Side-chain substitutions in a minibinder against an HTH merR-type domain-containing protein

Target, HTH merR-type domain-containing protein: MAIEIFGPEFRKNLLEDLIALNMEAMKIAQTKNAKSIEWITMKRLEKETGWGRTKLTQWREQGKFNFKRSSENGKVLYDLADVNRFLRTSGYEKGETT

Starting minibinder: SQPEVEKSYEEIFRVHREVVTAPALSSKKLKLLLSLIEKLISLLEKELRENPGDMFDVIAISIAKSYRKNVKELIRAAKAYENN

The two are predicted to dock like this:
């Protein structure tokens, strides 16, 4: 078998391989970041969405977006991205008139 | 040298496959992968110093540094998951 040196074939193969590994790592990082849910409090949710506690609570009770109760059984945490998805798809985004 | 770079790459590929096929990210394995990428970058930088103006070394280093950046992001994600 021919000796493997820094010839054109090795250079091409190494670059292609590194690009593929990098692209796969980038895709996984994007996927894991998308799965990393930002769980926020109602107070923060009011600030982020511009909606009040009463309406947000009504939508929570109607199952309109993801939430979870803390292990302490009292505090409710909200999936900010999912709340924003609901507001956008249902026409409740605050900037919708403009 | 090519044999050193080739060996370094083979180690990276093996660990990379272990990371991406595992059911969950492991910060320990990702840190190993990071250290292997650092070794590859160091070897390529040595080759560049010995052959200034070789565009292969310049391009390979750029890609490897981008790969390093993405692996660092995976370490952050793995640690965030492990702390929850």
């Amino acid at each position: 078998m021919a000796i493997e040196i820094f010839g054109p074939e090795f250079r091409k193969n190494l670059l292609e391989d590194l690009i593929a590994l990098n692209m796969e790592a980038m895709k996984i990082a994007q996927t894991k970041n998308a799965k990393s849910i930002e769980w926020i409090t109602m107070k923060r949710l009011e600030k982020e969405t511009g909606w009040g506690r009463t309406k947000l609570t009504q939508w929570r009770e109607q199952g309109k977006f993801n939430f979870k109760r803390s292990s302490e059984n009292g505090k409710v945490l909200y999936d900010l991205a999912d709340v924003n998805r609901f507001l956008r798809t249902s026409g409740y985004e605050k900037g919708e008139t403009t | 040298s090519q044999p050193e770079v080739e060996k370094s790459y083979e180690e990276i590929f093996r660990v990379h496959r272990e990371v991406v096929t595992a059911p969950a990210l492991s910060s320990k394995k990702l840190k190993l992968l990071l250290s292997l990428i650092e070794k590859l970058i160091s070897l390529l930088e040595k080759e560049l110093r010995e052959n200034p103006g070789d565009m292969f070394d310049v391009i390979a280093i750029s890609i490897a540094k981008s790969y390093r950046k993405n692996v660092k992001e995976l370490i952050r994600a793995a640690k965030a998951y492990e702390n929850n």

All structures and binding effects here were predicted computationally, not measured.

The first design combined Y9W and Y67M. Binder Tyr9, in helix 1, lay against target Leu14, Asp17 and Leu21 and hydrogen-bonded to Asp17. Binder Tyr67, in helix 3, covered target Leu21, Asn22 and Ala25, with a backbone hydrogen bond to Asn22. The predicted effect on binding was a severe impairment. No reliable pose emerged, so neither substitution could be singled out, and the starting design was retained.

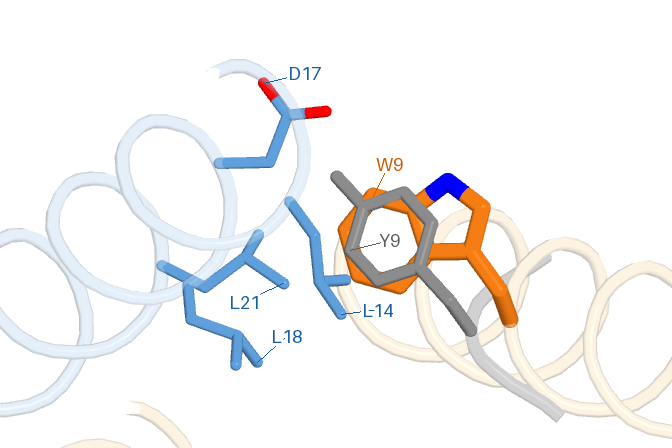
Y9W near target Leu14, Asp17 and Leu21, with the old side chain gray, the new one orange and target residues blue. In every panel, a dashed line is a polar contact in that particular model; the text follows the consensus of the predictions, so the two can differ.

Next, Y9I replaced the same tyrosine, while A77I changed a helix 3 alanine that only grazed target Lys32. When the pair was modeled, the complex was stabilized, and both were carried forward. Ile9 touched only target Leu14, but binder Phe13 picked up target Asp17 and Leu21, and Ile77 reached target Ala29, Lys32 and Asn33. The larger side chain at 77 may have filled space that alanine left empty, though either substitution could have been responsible.

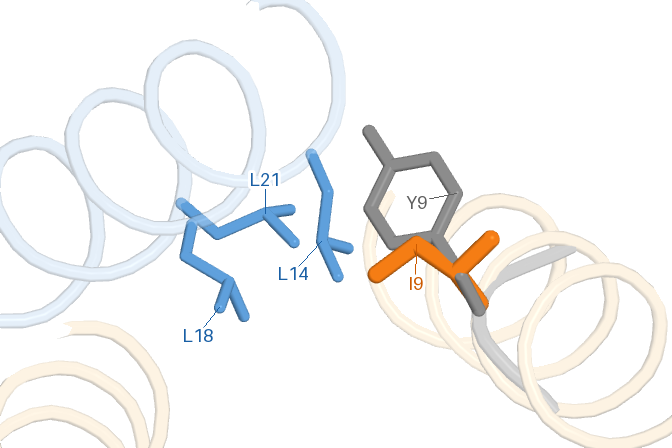
Y9I beside target Leu14, Leu18 and Leu21.

F56E and I77Q altered opposite ends of helix 3. Binder Phe56 had nestled among target Phe6, Arg11, Leu14 and Leu15, while Ile77 lay by target Ala29 and Lys32. The model said the pair weakened the interface, and it was dropped. Glu56 merely brushed target Leu15, and Gln77 traded its packing for a hydrogen bond to the backbone of target Ala29. Polar side chains probably covered these surfaces less well, and glutamate formed no salt bridge with target Arg11 to compensate.

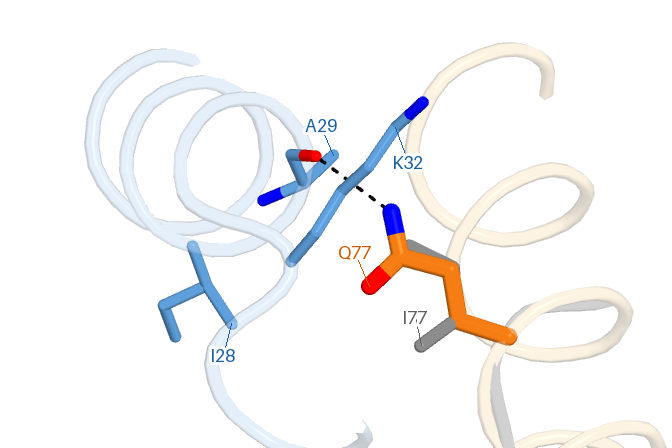
I77Q with target Ile28, Ala29 and Lys32.

N70E and R76E also fell in helix 3. Binder Asn70 had hydrogen-bonded to target Asn22 and rested against Ala25 and Met26, while binder Arg76 hydrogen-bonded to target Asn33. On a quick computational pass, the pair seemed to hurt binding and was set aside. Glu70 kept the packing, but both hydrogen bonds disappeared. Glutamate normally cannot donate a hydrogen bond as asparagine and arginine do, which may explain the result.

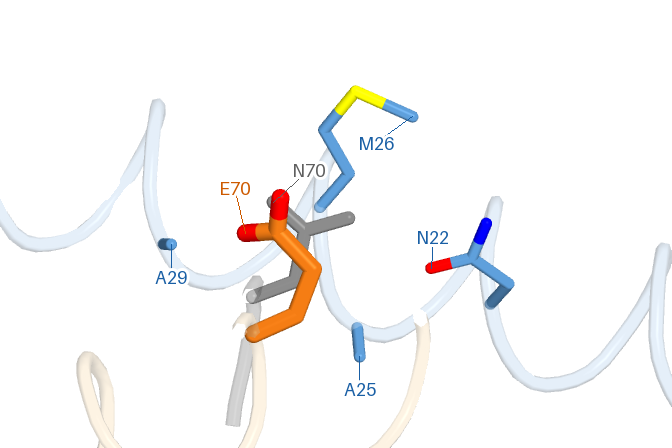
N70E among target Asn22, Ala25 and Met26.

P3K in helix 1 and K79E in helix 3 changed residues with no lasting target contact. The binder with both was predicted to match the best design so far, which stayed in place. Neither new side chain engaged the target, so their charges presumably mattered little, and binder Ile77 slipped off target Ala29 at no apparent cost.

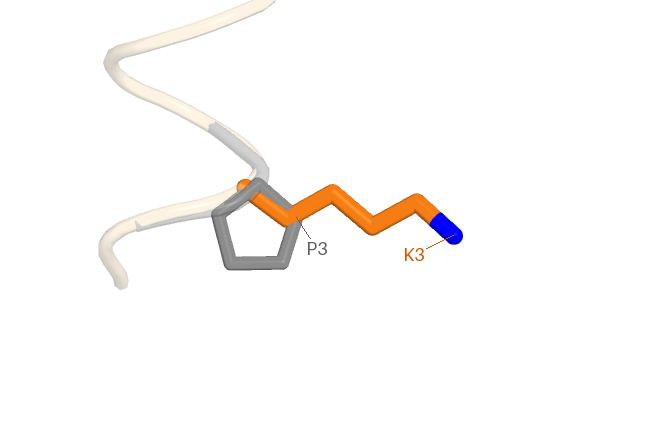
P3K, with no target residue near enough to be drawn.

Y67E and A80R replaced the helix 3 tyrosine over target Leu21, Asn22 and Ala25, plus an alanine with no regular partner. The expected effect on affinity was strongly detrimental, and neither was kept. There was no dependable pose to inspect, but a charge in place of an aromatic ring would plausibly be costly against leucine and alanine, which cannot replace the water it must shed.

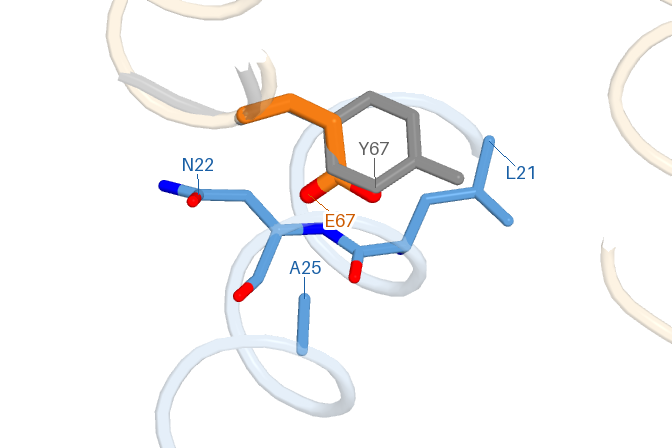
Y67E beside target Leu21, Asn22 and Ala25.

F13K came with N51F. Binder Phe13, in helix 1, had leaned on target Asp17 and Leu21, while Asn51, in a binder loop, had no consistent contact. The prediction against the target was a probable improvement, and both joined the best design so far. Lys13 formed a salt bridge with target Asp17, and Phe51 met target Glu4 and Ile5. Lysine likely suited the acidic neighbor better than a ring did, although the added loop contact could also have accounted for the gain.

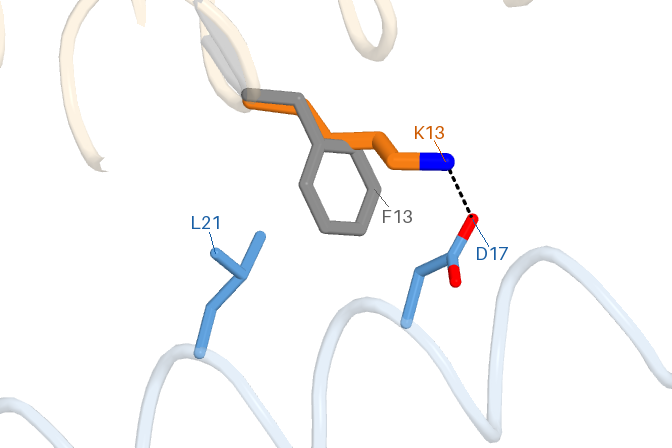
F13K with target Asp17 and Leu21.

I9K and Y67R put positive charges where binder Ile9 had touched target Leu14 and Asp17, and binder Tyr67 had covered target Leu21, Asn22 and Ala25. When they were modeled, the complex was greatly destabilized, and the pair was discarded. No trustworthy pose was available. Arginine may have fitted the largely nonpolar patch as poorly as glutamate, but Lys9 could have contributed.

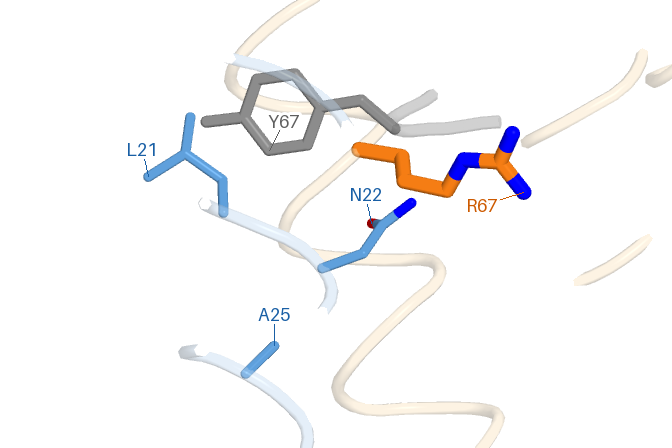
Y67R near target Leu21, Asn22 and Ala25.

E6Y changed a helix 1 glutamate lying against target Phe10, and L40F a helix 2 leucine just within reach of target Leu18. The model said the interface remained about as strong, so neither was adopted. Tyr6 stayed on target Phe10 and Phe40 settled against target Leu14 and Leu18. Meanwhile, binder Gln2 lost a hydrogen bond to the backbone of target Gly7, and binder Ile77 left target Asn33, so gains and losses may have canceled.

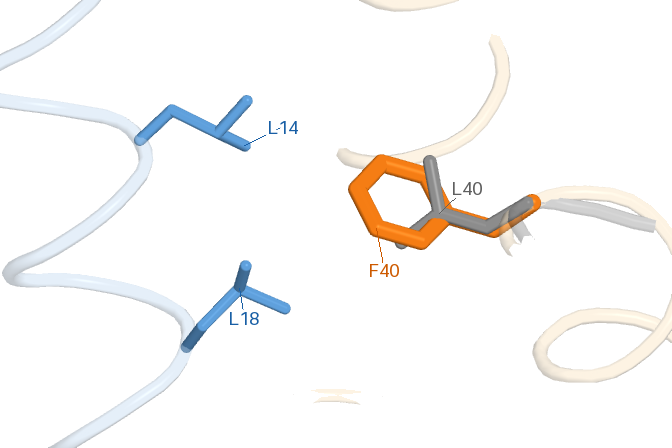
L40F next to target Leu14 and Leu18.

D57F and Y81E were both in helix 3, where Asp57 had skimmed target Phe6 and Tyr81 had touched target Asn66. A quick look at the prediction suggested that they helped binding, and both were carried forward. Phe57 lay against target Phe6, and Glu81 made a salt bridge with target Lys32. Ring against ring and acid against base were both plausible sources of the gain, but their shares could not be separated.

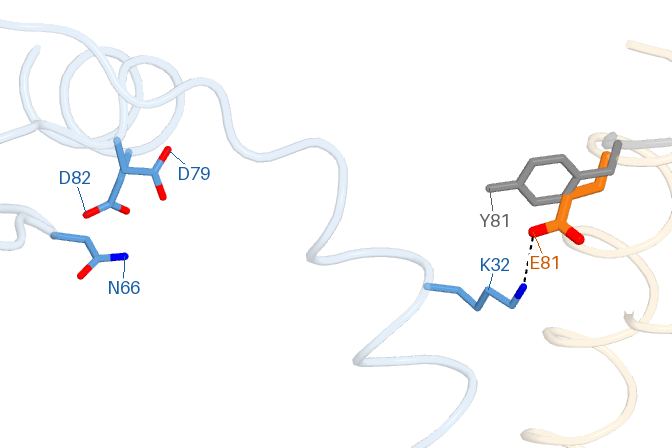
Y81E with target Lys32, Asn66, Asp79 and Asp82.

I9V shortened the binder residue touching target Leu14 and Asp17, while F56W enlarged the ring against target Arg11, Leu14 and Leu15. This binder was computed to equal the best design so far and did not replace it. Val9 held on to target Leu14, and Trp56 kept the old partners while adding target Phe6. That site apparently had room for a larger aromatic, with no evident benefit.

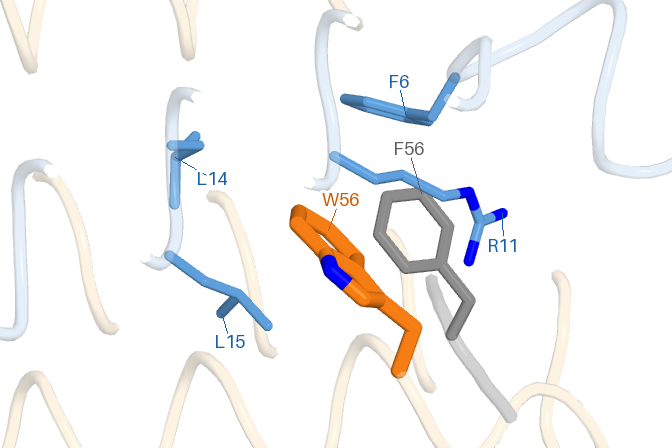
F56W among target Phe6, Arg11, Leu14 and Leu15.

I9A cut further into the side chain on target Leu14 and Asp17, alongside S62K at a helix 3 position outside the interface. No effect on affinity was expected from the calculation, and neither was retained. Ala9 hardly reached target Leu14, Lys62 found no partner, and binder Leu40 gained contact with target Leu18. The packing from position 9 seemed dispensable.

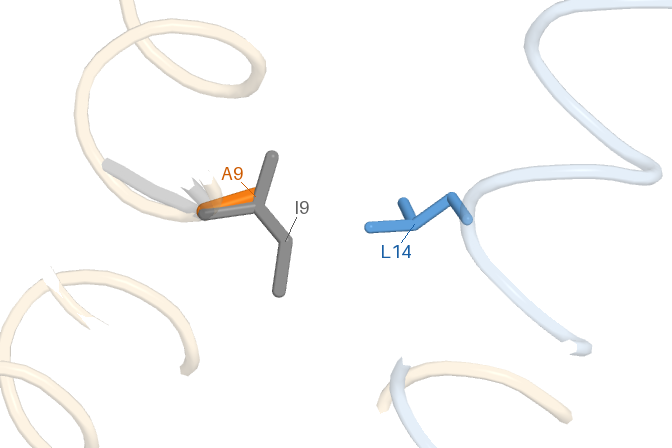
I9A beside target Leu14.

Q2A and E6Y sat early in helix 1. Binder Gln2 had touched target Phe6 and Phe10 and hydrogen-bonded to the Phe6 backbone, while binder Glu6 also met Phe10. The predicted result was a probable wash, leaving the best design so far unchanged. Ala2 contacted target Ile5 and Phe6, Tyr6 target Ile3 and Phe10, and binder Pro3 target Ile3 and Glu4. This new packing may have offset the missing hydrogen bond.

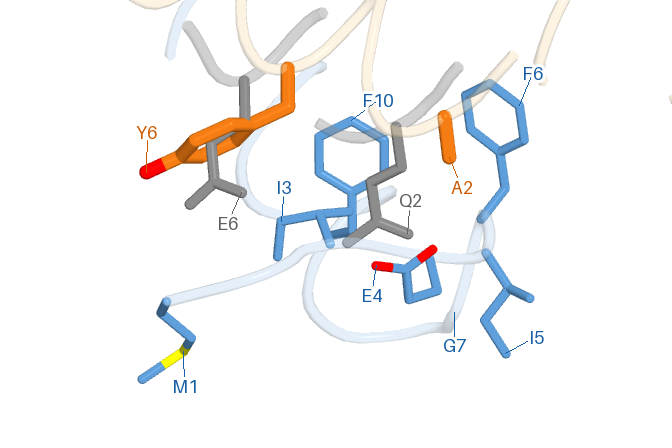
Q2A and E6Y near target Ile3, Ile5, Phe6 and Phe10.

E6Y, at the contact with target Phe10, was then paired with L44I, at a helix 2 leucine on the fringe of target Leu14. In the modeled complex, stability was essentially unaffected, and the pair was left out. Both new residues reproduced the old contacts, suggesting that a ring at binder position 6 offered little beyond glutamate's carbon chain.

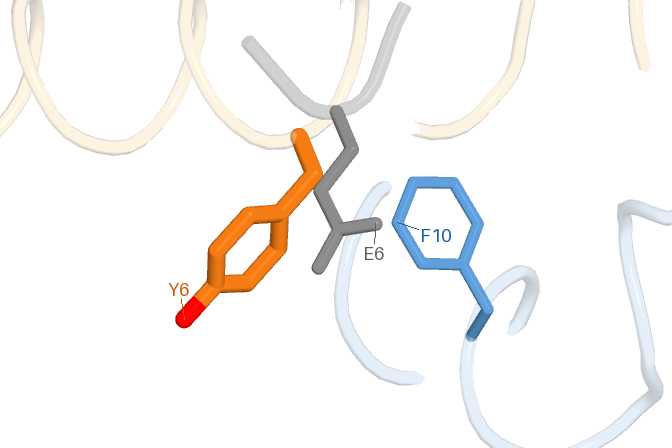
E6Y with target Phe10.

H16Y and Y67Q followed. Binder His16, in helix 1, had touched target Leu21 and hydrogen-bonded to Glu24, while binder Tyr67 spanned target Leu21, Asn22 and Ala25. The model said the interface became much weaker, and both were rejected. Tyr16 reached target Ala25 and bonded to the Leu21 backbone instead of Glu24. Gln67 retained only target Asn22, backbone hydrogen bond included, and binder Val20 and Asn70 lost packing too. That bond was apparently insufficient without the ring, though losing histidine may also have mattered.

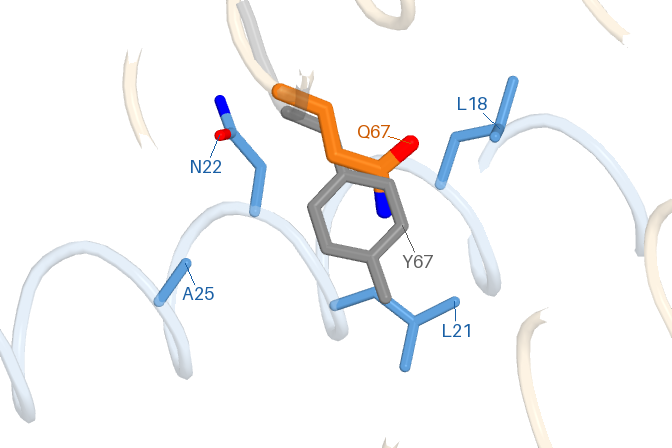
Y67Q among target Leu18, Leu21, Asn22 and Ala25.

F56Q and N70I replaced the binder's ring on target Arg11, Leu14 and Leu15 and its amide bonded to target Asn22. At a glance, predicted binding seemed badly hurt, so neither went forward. Gln56 lost target Leu14, while Ile70 stayed against target Ala25 and Met26 without the hydrogen bond. Binder Tyr67 also lost its bond to target Asn22, and binder Leu74 left target Ala25. The likely cause was disruption of a hydrophobic patch and a polar network at once.

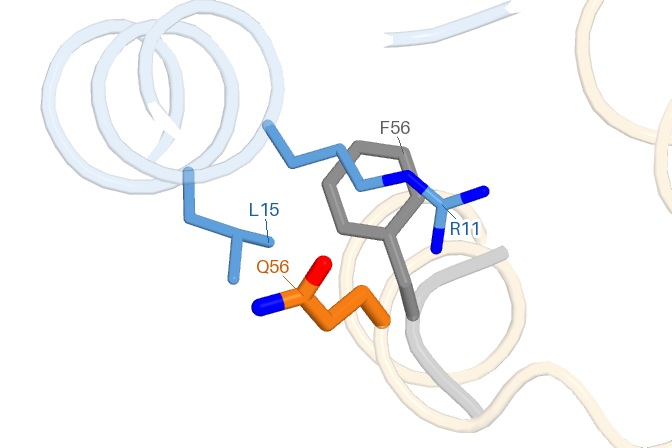
F56Q beside target Arg11 and Leu15.

I9G removed the side chain against target Leu14 and Asp17, and I59T changed a helix 3 residue resting on target Leu15. The resulting binder was predicted to perform like the best design so far, which was retained. Gly9 made no persistent contact, again suggesting that position 9 contributed little. Thr59 still met target Leu15, perhaps because threonine preserves isoleucine's branched shape.

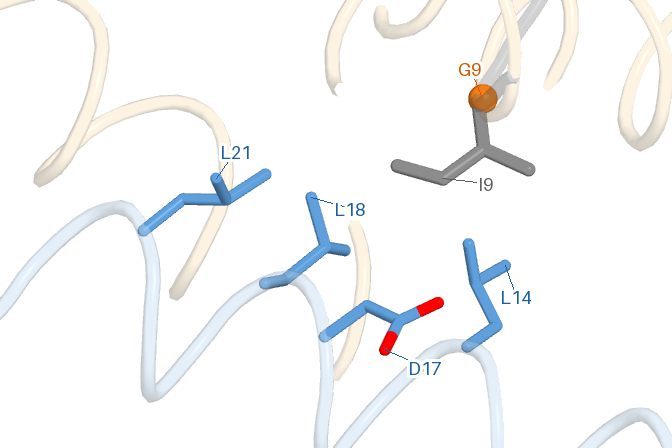
I9G near target Leu14, Asp17, Leu18 and Leu21.

I9A, again trimming the contact with target Leu14 and Asp17, was combined with S27A at a helix 2 serine with no stable target partner. The expected effect on affinity was negligible, and neither was taken up. Ala9 only brushed target Leu14 and Ala27 stayed unengaged, consistent with neither position bearing much load.

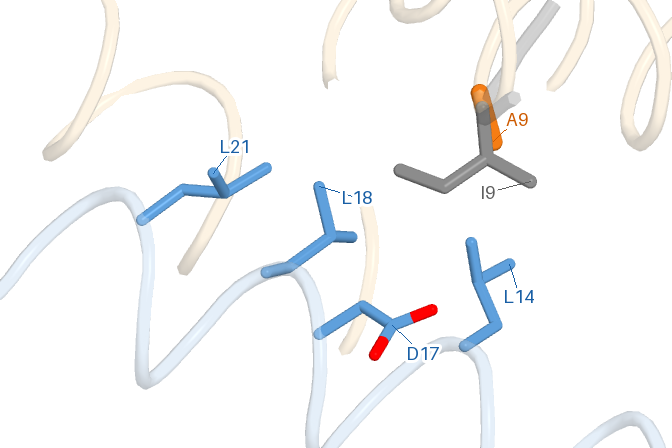
I9A with target Leu14, Asp17, Leu18 and Leu21.

The best design overall carried Y9I, F13K, N51F, D57F, A77I and Y81E. It had a confidently modeled interface and was predicted to bind far better than the start.

Its sequence: SQPEVEKSIEEIKRVHREVVTAPALSSKKLKLLLSLIEKLISLLEKELREFPGDMFFVIAISIAKSYRKNVKELIRIAKAEENN

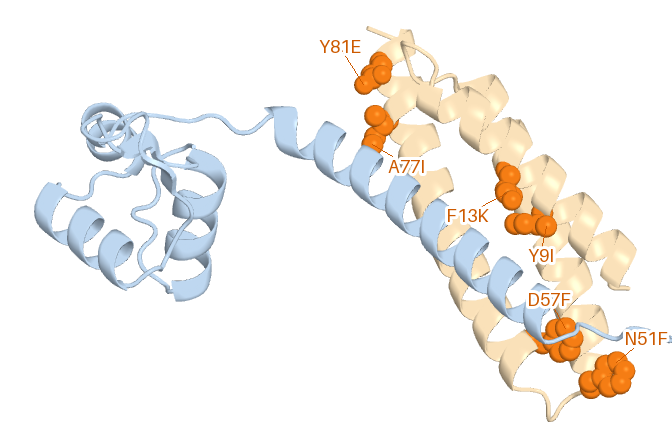
The final complex, with the target pale blue, the binder pale orange and side chains differing from the start as orange spheres.

The predictions favored a binder that laid helices 1 and 3 along the target from Phe6 to Asn33. The strongest case was for binder Tyr67 over target Leu21, Asn22 and Ala25: designs with methionine, glutamate, arginine or glutamine there all fared far worse, although each had a second substitution. With the same caveat, the predictions favored phenylalanine or tryptophan at binder position 56 against target Leu14 and Leu15, asparagine at 70 to hydrogen-bond with target Asn22, and possibly histidine at 16 for target Glu24.

Around that core, the favored designs placed hydrophobic side chains at binder positions 57 and 77, facing target Phe6 and Ala29, and matched charges, with binder Lys13 at target Asp17 and binder Glu81 at target Lys32. Binder Phe51 was less certain, since its contacts did not persist in the final model. Position 9 tolerated isoleucine, valine, alanine or glycine, while extra aromatics at 6 and 40 brought no predicted gain. The changes the predictions argued against were removing the ring at 67, putting a polar or charged residue at 56, and giving up the hydrogen bond from 70 to target Asn22.